Engineer: The target is an XRE family transcriptional regulator from the Terrabacteria group.

Target sequence: MTLFVMDISPLQRSFGLRCKELRSKSGYSQVQFANRIGMDRSYYASIEVGRRNVSLSNLCKIANGFDMTIAALMTGVTEKTD

Starting nanobody binder: QLQLVESGGGLVQAGGSLRLSCTASGSTFAMGWFRQGPGKEREFVAYIGGLTGSPYYADSVKGRFTISRDNAKNTLYLQMNSLKSEDTAVYYCAARLDVYDPSYVWGKGTRVTVSS

The two are predicted to dock like this:
């Protein structure tokens, strides 16, 4: 048994906020960014509000869409609650 | 501090062409163009990625505008063909300094007016 509790809701919210912040700074609307990365608009919107456990494949799409490495995309993303 | 100087704006008739230039005072990770039309919010136009060098365009300009970059001169270009009245705007050069910071450094803009 590990010592970690695997509640990923805080991580999903943190990642959603990171995506929203990056999109705002990059000048994309949600529609424009979703189209850029080949992702359903409604699905992408759900990511930004923290409702999705994002696959590695979708992380790659998002990182490429922001012209970032996955490491850069994940800067400041955390499972800790505030 | 990085500085961006745009040039090439002007008055052109619909169907015409213009080429915008933007010279950066130093190296950049990535560069792009935005525009702001009368009474509108600033919108994305075109971008050259720092990681891949691949261009990306807003749907409204695909097939008409071509973005390119001369790394030796630290200069970004936007070739605008088949111009429409809807393309009337102040065009802003934007640059990112590294892969970790999505914030843009902005130029002062160059005005493009497309008349009928």
């Amino acid at each position: 048994m590990t010592l970690f509790v695997m509640d990923i809701s805080p991580l999903q919210r943190s990642f959603g906020l990171r995506c929203k912040e990056l999109r705002s700074k990059s000048g994309y609307s949600q529609v424009q960014f979703a189209n850029r990365i080949g992702m359903d608009r409604s699905y992408y919107a759900s990511i930004e509000v923290g409702r999705r456990n994002v696959s590695l494949s979708n992380l790659c799409k998002i990182a490429n869409g922001f012209d970032m490495t996955i490491a850069a995309l994940m800067t400041g993303v955390t499972e800790k609650t505030d | 501090q990085l500085q961006l100087v745009e040039s090439g704006g002007g008055l052109v008739q619909a169907g015409g062409s213009l080429r915008l230039s933007c010279t950066a005072s130093g190296s950049t990770f990535a560069m792009g163009w935005f525009r702001q039309g009368p009474g509108k919010e600033r919108e994305f136009v075109a971008y050259i990625g720092g990681l891949t060098g691949s261009p990306y365009y807003a749907d409204s300009v695909k097939g008409r505008f071509t973005i390119s970059r001369d790394n030796a001169k630290n200069t970004l270009y936007l070739q605008m063909n088949s111009l429409k009245s809807e393309d009337t705007a102040v065009y802003y050069c934007a640059a990112r300094l590294d892969v970790y910071d999505p914030s843009y450094v902005w130029g002062k803009g160059t005005r493009v007016t497309v008349s009928s």

The structures and binding effects discussed here all come from prediction, not measurement.

The binder's P102 rests against target residues L22, K25 and M68. Is P102E good or bad for binding?

Analyst: Bad, by the prediction, so the starting design remains the parent sequence. The mutant has no reliable placement on the target, leaving no new contacts to read. A negative charge may be costly beside the nonpolar side chains of target L22 and M68, and the loop also loses proline's stiffness.

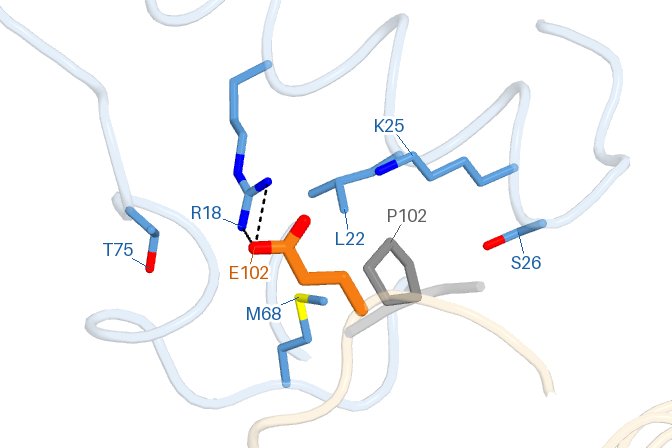
P102E, with the old side chain in gray, the new one in orange, and target residues including L22, K25 and M68 in blue. Only one of the repeated predictions is pictured each time, with dashes for its possible hydrogen bonds; the discussion ignores those that don't recur across predictions.

Engineer: The binder's Y56 lies against target Y28 and R36. Would Y56N bind any differently from the parent sequence?

Analyst: Yes, it is predicted to bind more strongly, and Y56N is carried forward. N56 only grazes target R36, so the contacts don't explain the gain. Possibly a smaller polar side chain lets the surrounding surfaces settle together more comfortably.

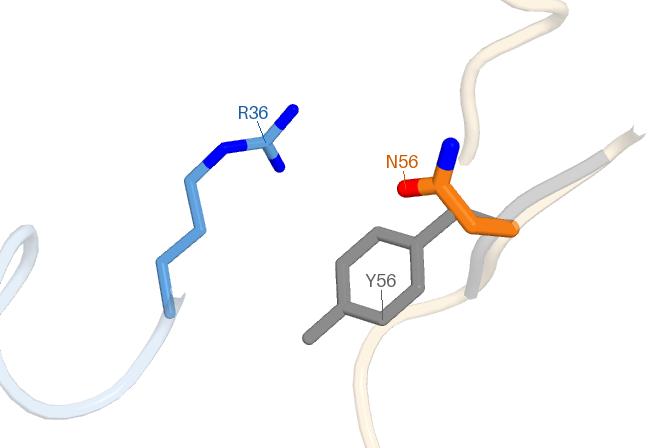
Y56N beside target R36, with the old binder laid onto the new pose.

Engineer: The binder's S103 just brushes target K25. If S103Y were made, would you call the result a stronger or weaker binder?

Analyst: Much weaker in the prediction, so serine stays. No dependable bound arrangement emerges. A broad, rigid ring may be hard to accommodate beside the target's lysine.

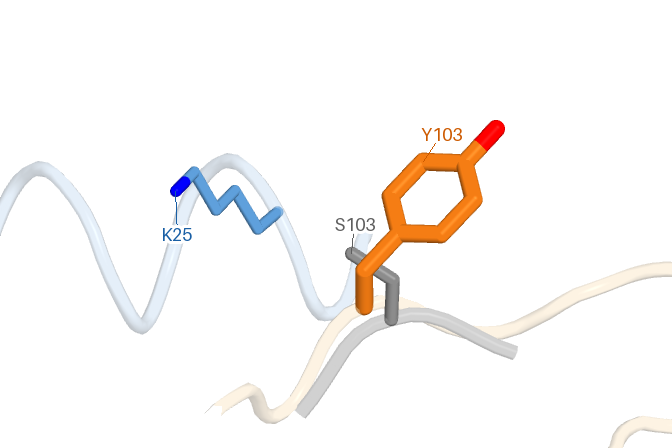
S103Y beside target K25.

Engineer: The binder's R96 hydrogen-bonds to the target backbone at F66 and D67. Good or bad for binding: R96N?

Analyst: Very bad, as computed, and the binder's position becomes uncertain. Asparagine can donate hydrogen bonds too, but it is probably too short to reach the backbone that arginine holds.

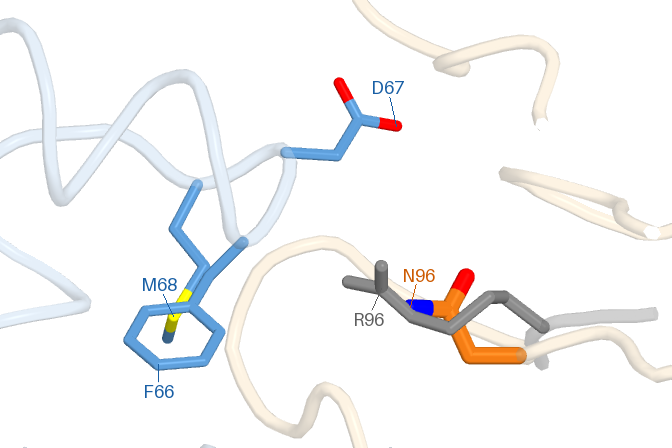
R96N with target F66, D67 and M68.

Engineer: The binder's Y47 leans on target D67 and hydrogen-bonds to it. Would Y47K make any difference to binding?

Analyst: Yes, predicted binding is far weaker, with no trustworthy model of the complex. Lysine could in principle pair with aspartate, but a flexible charged chain seems a poor substitute for a ring that supplies both a flat surface and a well-placed hydroxyl.

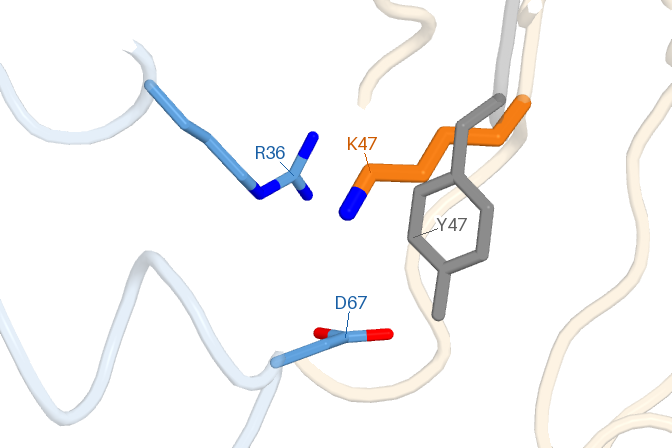
Y47K with target R36 and D67.

Engineer: Back to the binder's S103 and its light touch on target K25. Would S103R give a stronger or weaker binder?

Analyst: Stronger, the prediction says, and the parent sequence becomes Y56N/S103R. R103 lies against target K25. Elsewhere, binder F44 gains contact with target R36, and binder P102 with target M68. Arginine and lysine are both positive, so the benefit likely comes from contact between their long chains, or from the neighboring adjustments, rather than from attraction between them.

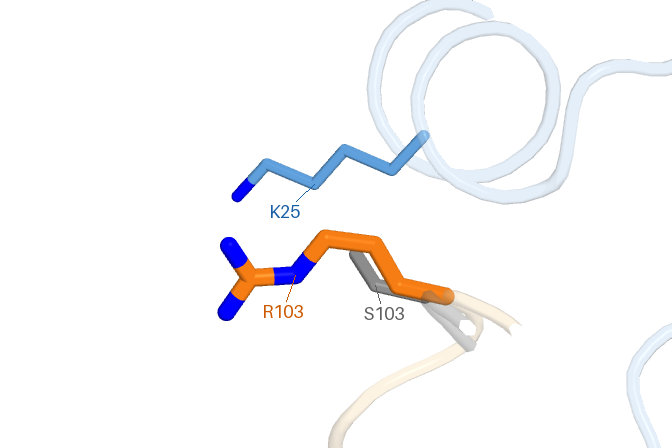
S103R beside target K25.

Engineer: The binder's R96 still holds the target backbone at F66 and D67. Is R96Y good or bad?

Analyst: Very bad for predicted binding, so arginine stays. The mutant finds no convincing position on the target. Tyrosine is longer than asparagine, but bulk apparently cannot replace arginine's flexible reach and its charged, hydrogen-donating tip.

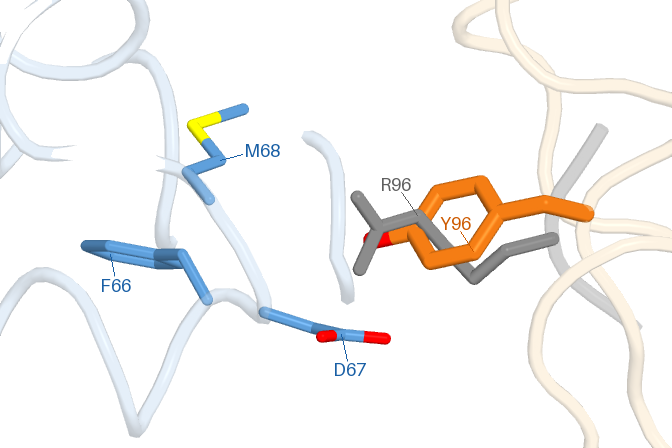
R96Y laid onto the earlier design's pose, with target F66, D67 and M68.

Engineer: The binder's Y100 sits against target A72. Would Y100W bind any differently from the parent sequence?

Analyst: Yes, more weakly in the prediction, and the change is dropped. W100 still meets target A72, so the contacts offer no clear cause. The larger ring gains no new partner and may simply fit less easily.

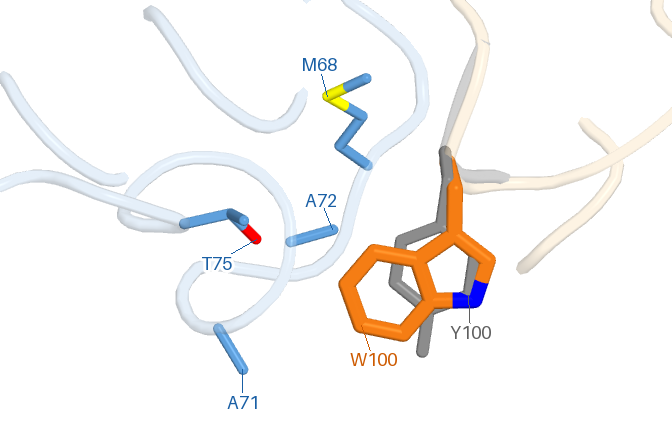
Y100W with target M68, A71, A72 and T75.

Engineer: The binder's F29 rests on target D67. With F29K, would you expect a stronger or weaker binder?

Analyst: A far weaker one is predicted, and its contacts can't be assigned with confidence. As at binder position 47, offering lysine to this aspartate does not make up for losing a ring. The shape of phenylalanine probably matters more than an opposite charge.

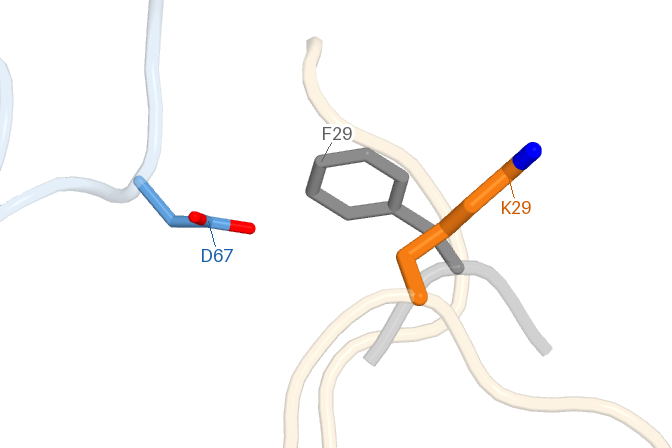
F29K beside target D67.

Engineer: In the parent sequence, the binder's L51 nestles against target M68 and T69. Good or bad for binding: L51E?

Analyst: Very bad, according to the prediction, which yields no settled complex. Glutamate puts a charge where leucine offers a nonpolar surface to methionine, and it may also be repelled by the nearby target D67.

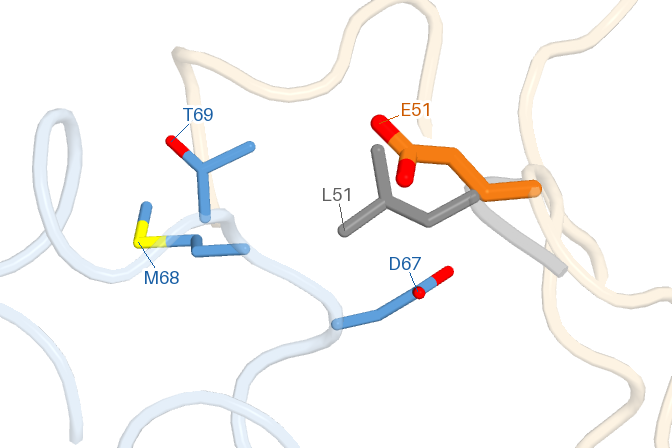
L51E with target D67, M68 and T69.

Engineer: The binder's N56 now forms a hydrogen bond with target R36 in the parent sequence. Would N56G alter binding?

Analyst: Yes, computed binding is weaker, so asparagine is kept. G56 makes no consistent contact with the target. Since asparagine fares better than both tyrosine and glycine, this position seems to suit a compact polar group that can still reach the target's arginine.

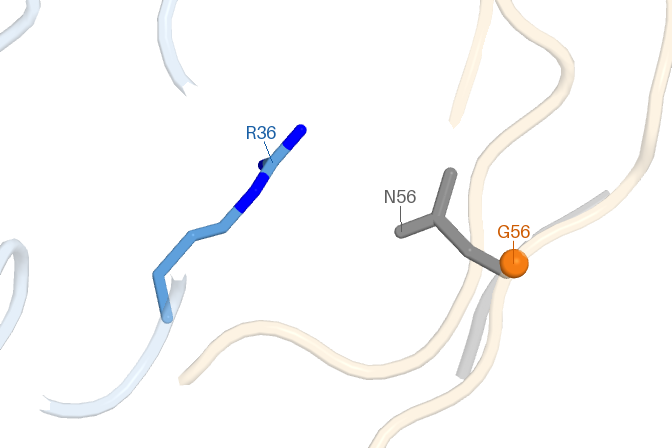
N56G beside target R36.

Engineer: Take the binder's F29 again, against target D67. If F29L were made, would the binder be stronger or weaker?

Analyst: Far weaker, as modelled, with no clear binding geometry. Leucine keeps the position nonpolar, so that property alone appears insufficient. Together with F29K, this suggests a need for the ring's size or flatness, whether to meet the target or to support the binder's own loop.

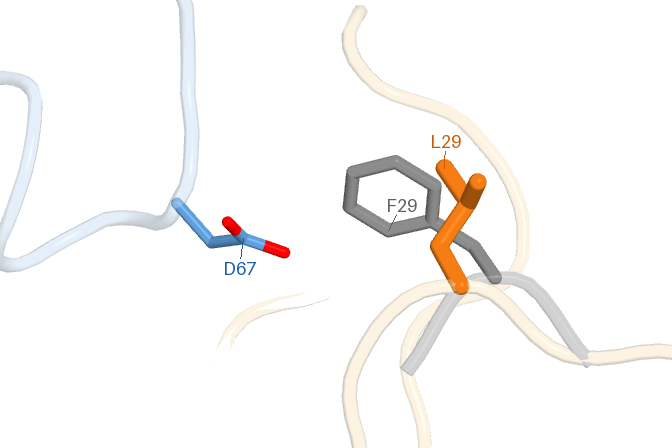
F29L beside target D67.

Engineer: The binder's P102 still contacts target L22, K25 and M68. Is P102Y good or bad for binding?

Analyst: The prediction is very bad, and it leaves the binder without a reliable seat. Tyrosine carries no charge, so charge cannot be the only hazard here. Its ring may crowd the target helix, or the binder loop may depend on proline's restricted backbone.

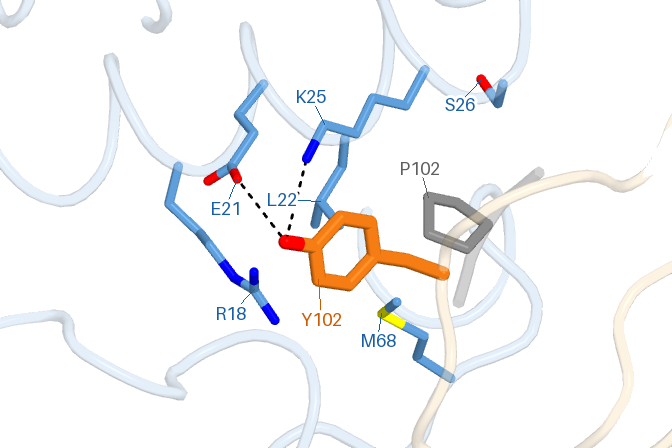
P102Y with target R18, E21, L22, K25, S26 and M68.

Engineer: The binder's V99 touches target M68. Would V99M bind any differently from the parent sequence?

Analyst: Yes, stronger binding is predicted, and the parent sequence becomes Y56N/V99M/S103R. M99 keeps the contact with target M68 and extends to T69 and A72. A longer, flexible, nonpolar chain likely covers surface that the short, branched valine cannot reach.

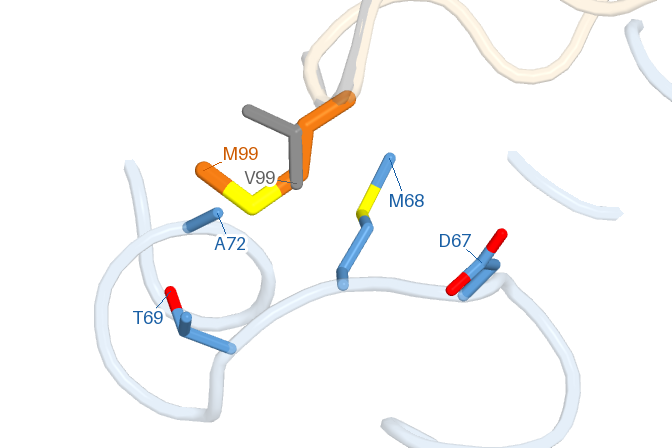
V99M with target D67, M68, T69 and A72.

Engineer: The binder's R103 lies along target K25. Would you call R103Y a stronger or weaker binder?

Analyst: Much weaker, by the prediction, so arginine remains. Y103 makes only glancing contact with target K25. Tyrosine has now fared badly in place of both serine and arginine, which suggests that its rigid ring fits poorly where a flexible chain can adapt.

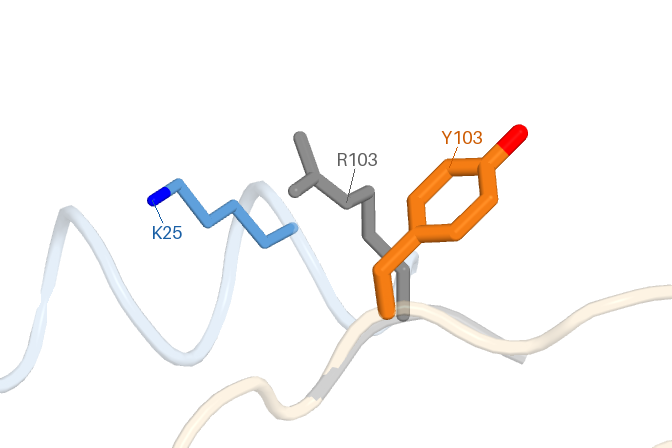
R103Y beside target K25.

Engineer: What about P102M, at the binder proline that meets target L22, K25 and M68? Good or bad?

Analyst: Very bad for computed binding. M102 keeps those partners and adds target S26 and F66. Binder F44 also gains contact with target Y28, binder R96 a salt bridge with target D67, and binder Y100 a backbone hydrogen bond to target R18. However, binder F34 loses target Y28, and binder E41 and R42 lose their hydrogen bonds to target Q32. Replacing the compact, rigid proline may shift the whole binder, so that added contacts in one place cost others farther away.

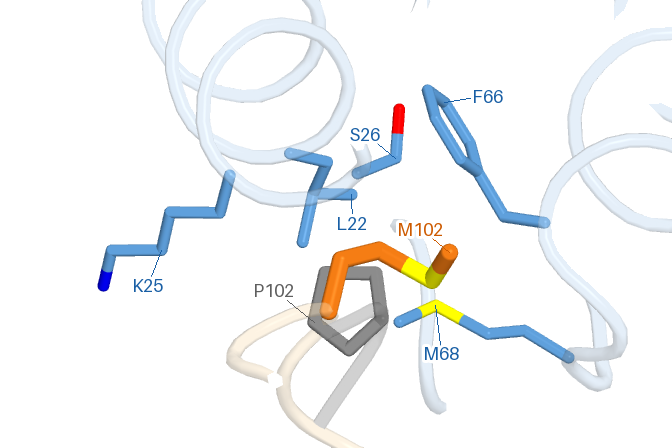
P102M with target L22, K25, S26, F66 and M68.

Engineer: In the current parent sequence, the binder's R96 hydrogen-bonds to the backbone of target F66. Would R96S bind any differently?

Analyst: Yes, far more weakly in the prediction, and where it would sit is unclear. Serine is probably too short to bridge the gap. Asparagine, tyrosine and serine can all form hydrogen bonds, so arginine's particular combination of length, geometry and charge seems to be what counts.

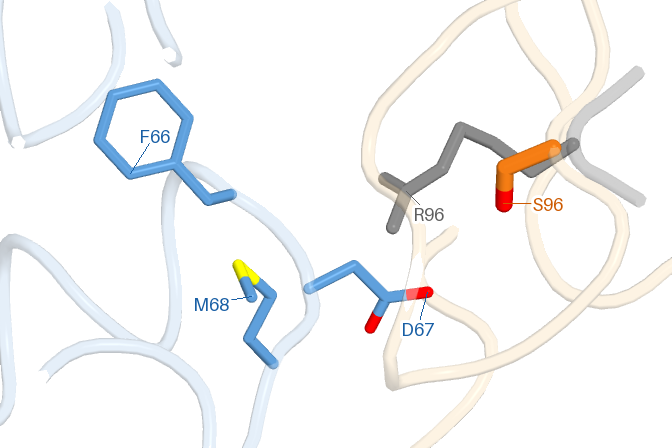
R96S with target F66, D67 and M68.

Engineer: The binder's Y100 still rests against target A72. If Y100L were made, would the result be stronger or weaker?

Analyst: Neither. Predicted binding is comparable, and the parent sequence keeps tyrosine. L100 also contacts target A72. A moderate nonpolar surface appears sufficient against that small side chain, with no evident need for a ring or hydroxyl, whereas tryptophan may be too bulky.

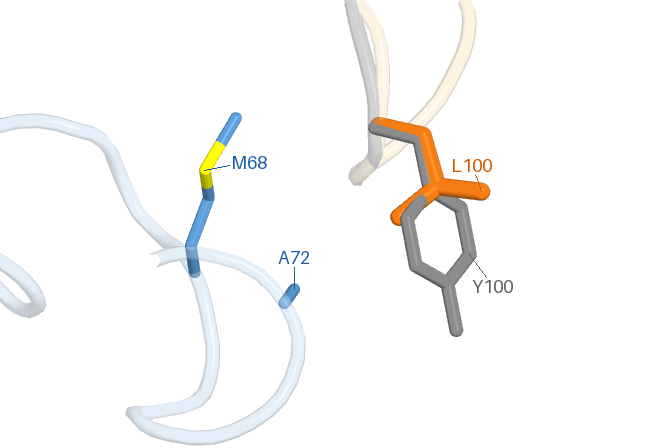
Y100L with target M68 and A72.

Engineer: The binder's M99 spans target M68, T69 and A72. Good or bad for binding: M99K?

Analyst: Bad, as predicted from the structure, so methionine stays. K99 only skims target D67 and M68, and no longer reaches T69 or A72. Lysine is also long and flexible, but its charged end probably prefers water to this largely nonpolar patch.

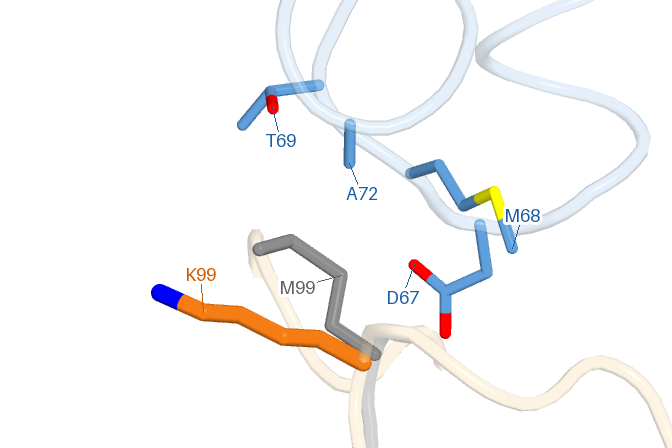
M99K with target D67, M68, T69 and A72.

Engineer: Which design comes out best overall?

Analyst: Y56N/V99M/S103R, which is predicted to bind far better than the starting design and has a confidently modelled interface.

Its sequence: QLQLVESGGGLVQAGGSLRLSCTASGSTFAMGWFRQGPGKEREFVAYIGGLTGSPNYADSVKGRFTISRDNAKNTLYLQMNSLKSEDTAVYYCAARLDMYDPRYVWGKGTRVTVSS

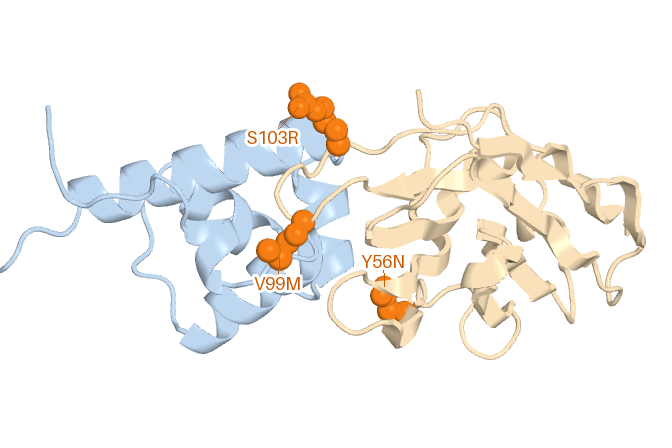
The whole final complex, with the target in pale blue, the binder in pale orange and the side chains that differ from the start as orange spheres.

Engineer: What does this target want from a binder?

Analyst: The predictions favor a close fit around the target stretch from F66 to A72. On the binder, that means aromatic rings at 29 and 47 against target D67, which also takes hydrogen bonds from binder Y47 and the backbone of binder G50. It means arginine at 96 to reach the backbone of target F66. Target M68, T69 and A72 suit nonpolar binder side chains: leucine at 51, methionine at 99, and either tyrosine or leucine at 100.

Against the target helix bearing L22 and K25, the predictions favor proline at binder position 102 and arginine at 103. Near target R36, they favor a compact hydrogen-bonding residue, asparagine, at binder position 56. The binder's F34, E41, R42 and F44 add contacts with target Y28, Q32 and R36, though no mutant tests their importance.

They disfavor charged replacements at binder positions 51 and 99, lysine in place of the rings facing target D67, and even leucine at 29. They also count against tyrosine or glycine at 56, tryptophan at 100, tyrosine at 103, and every replacement tried for the binder's R96 and P102.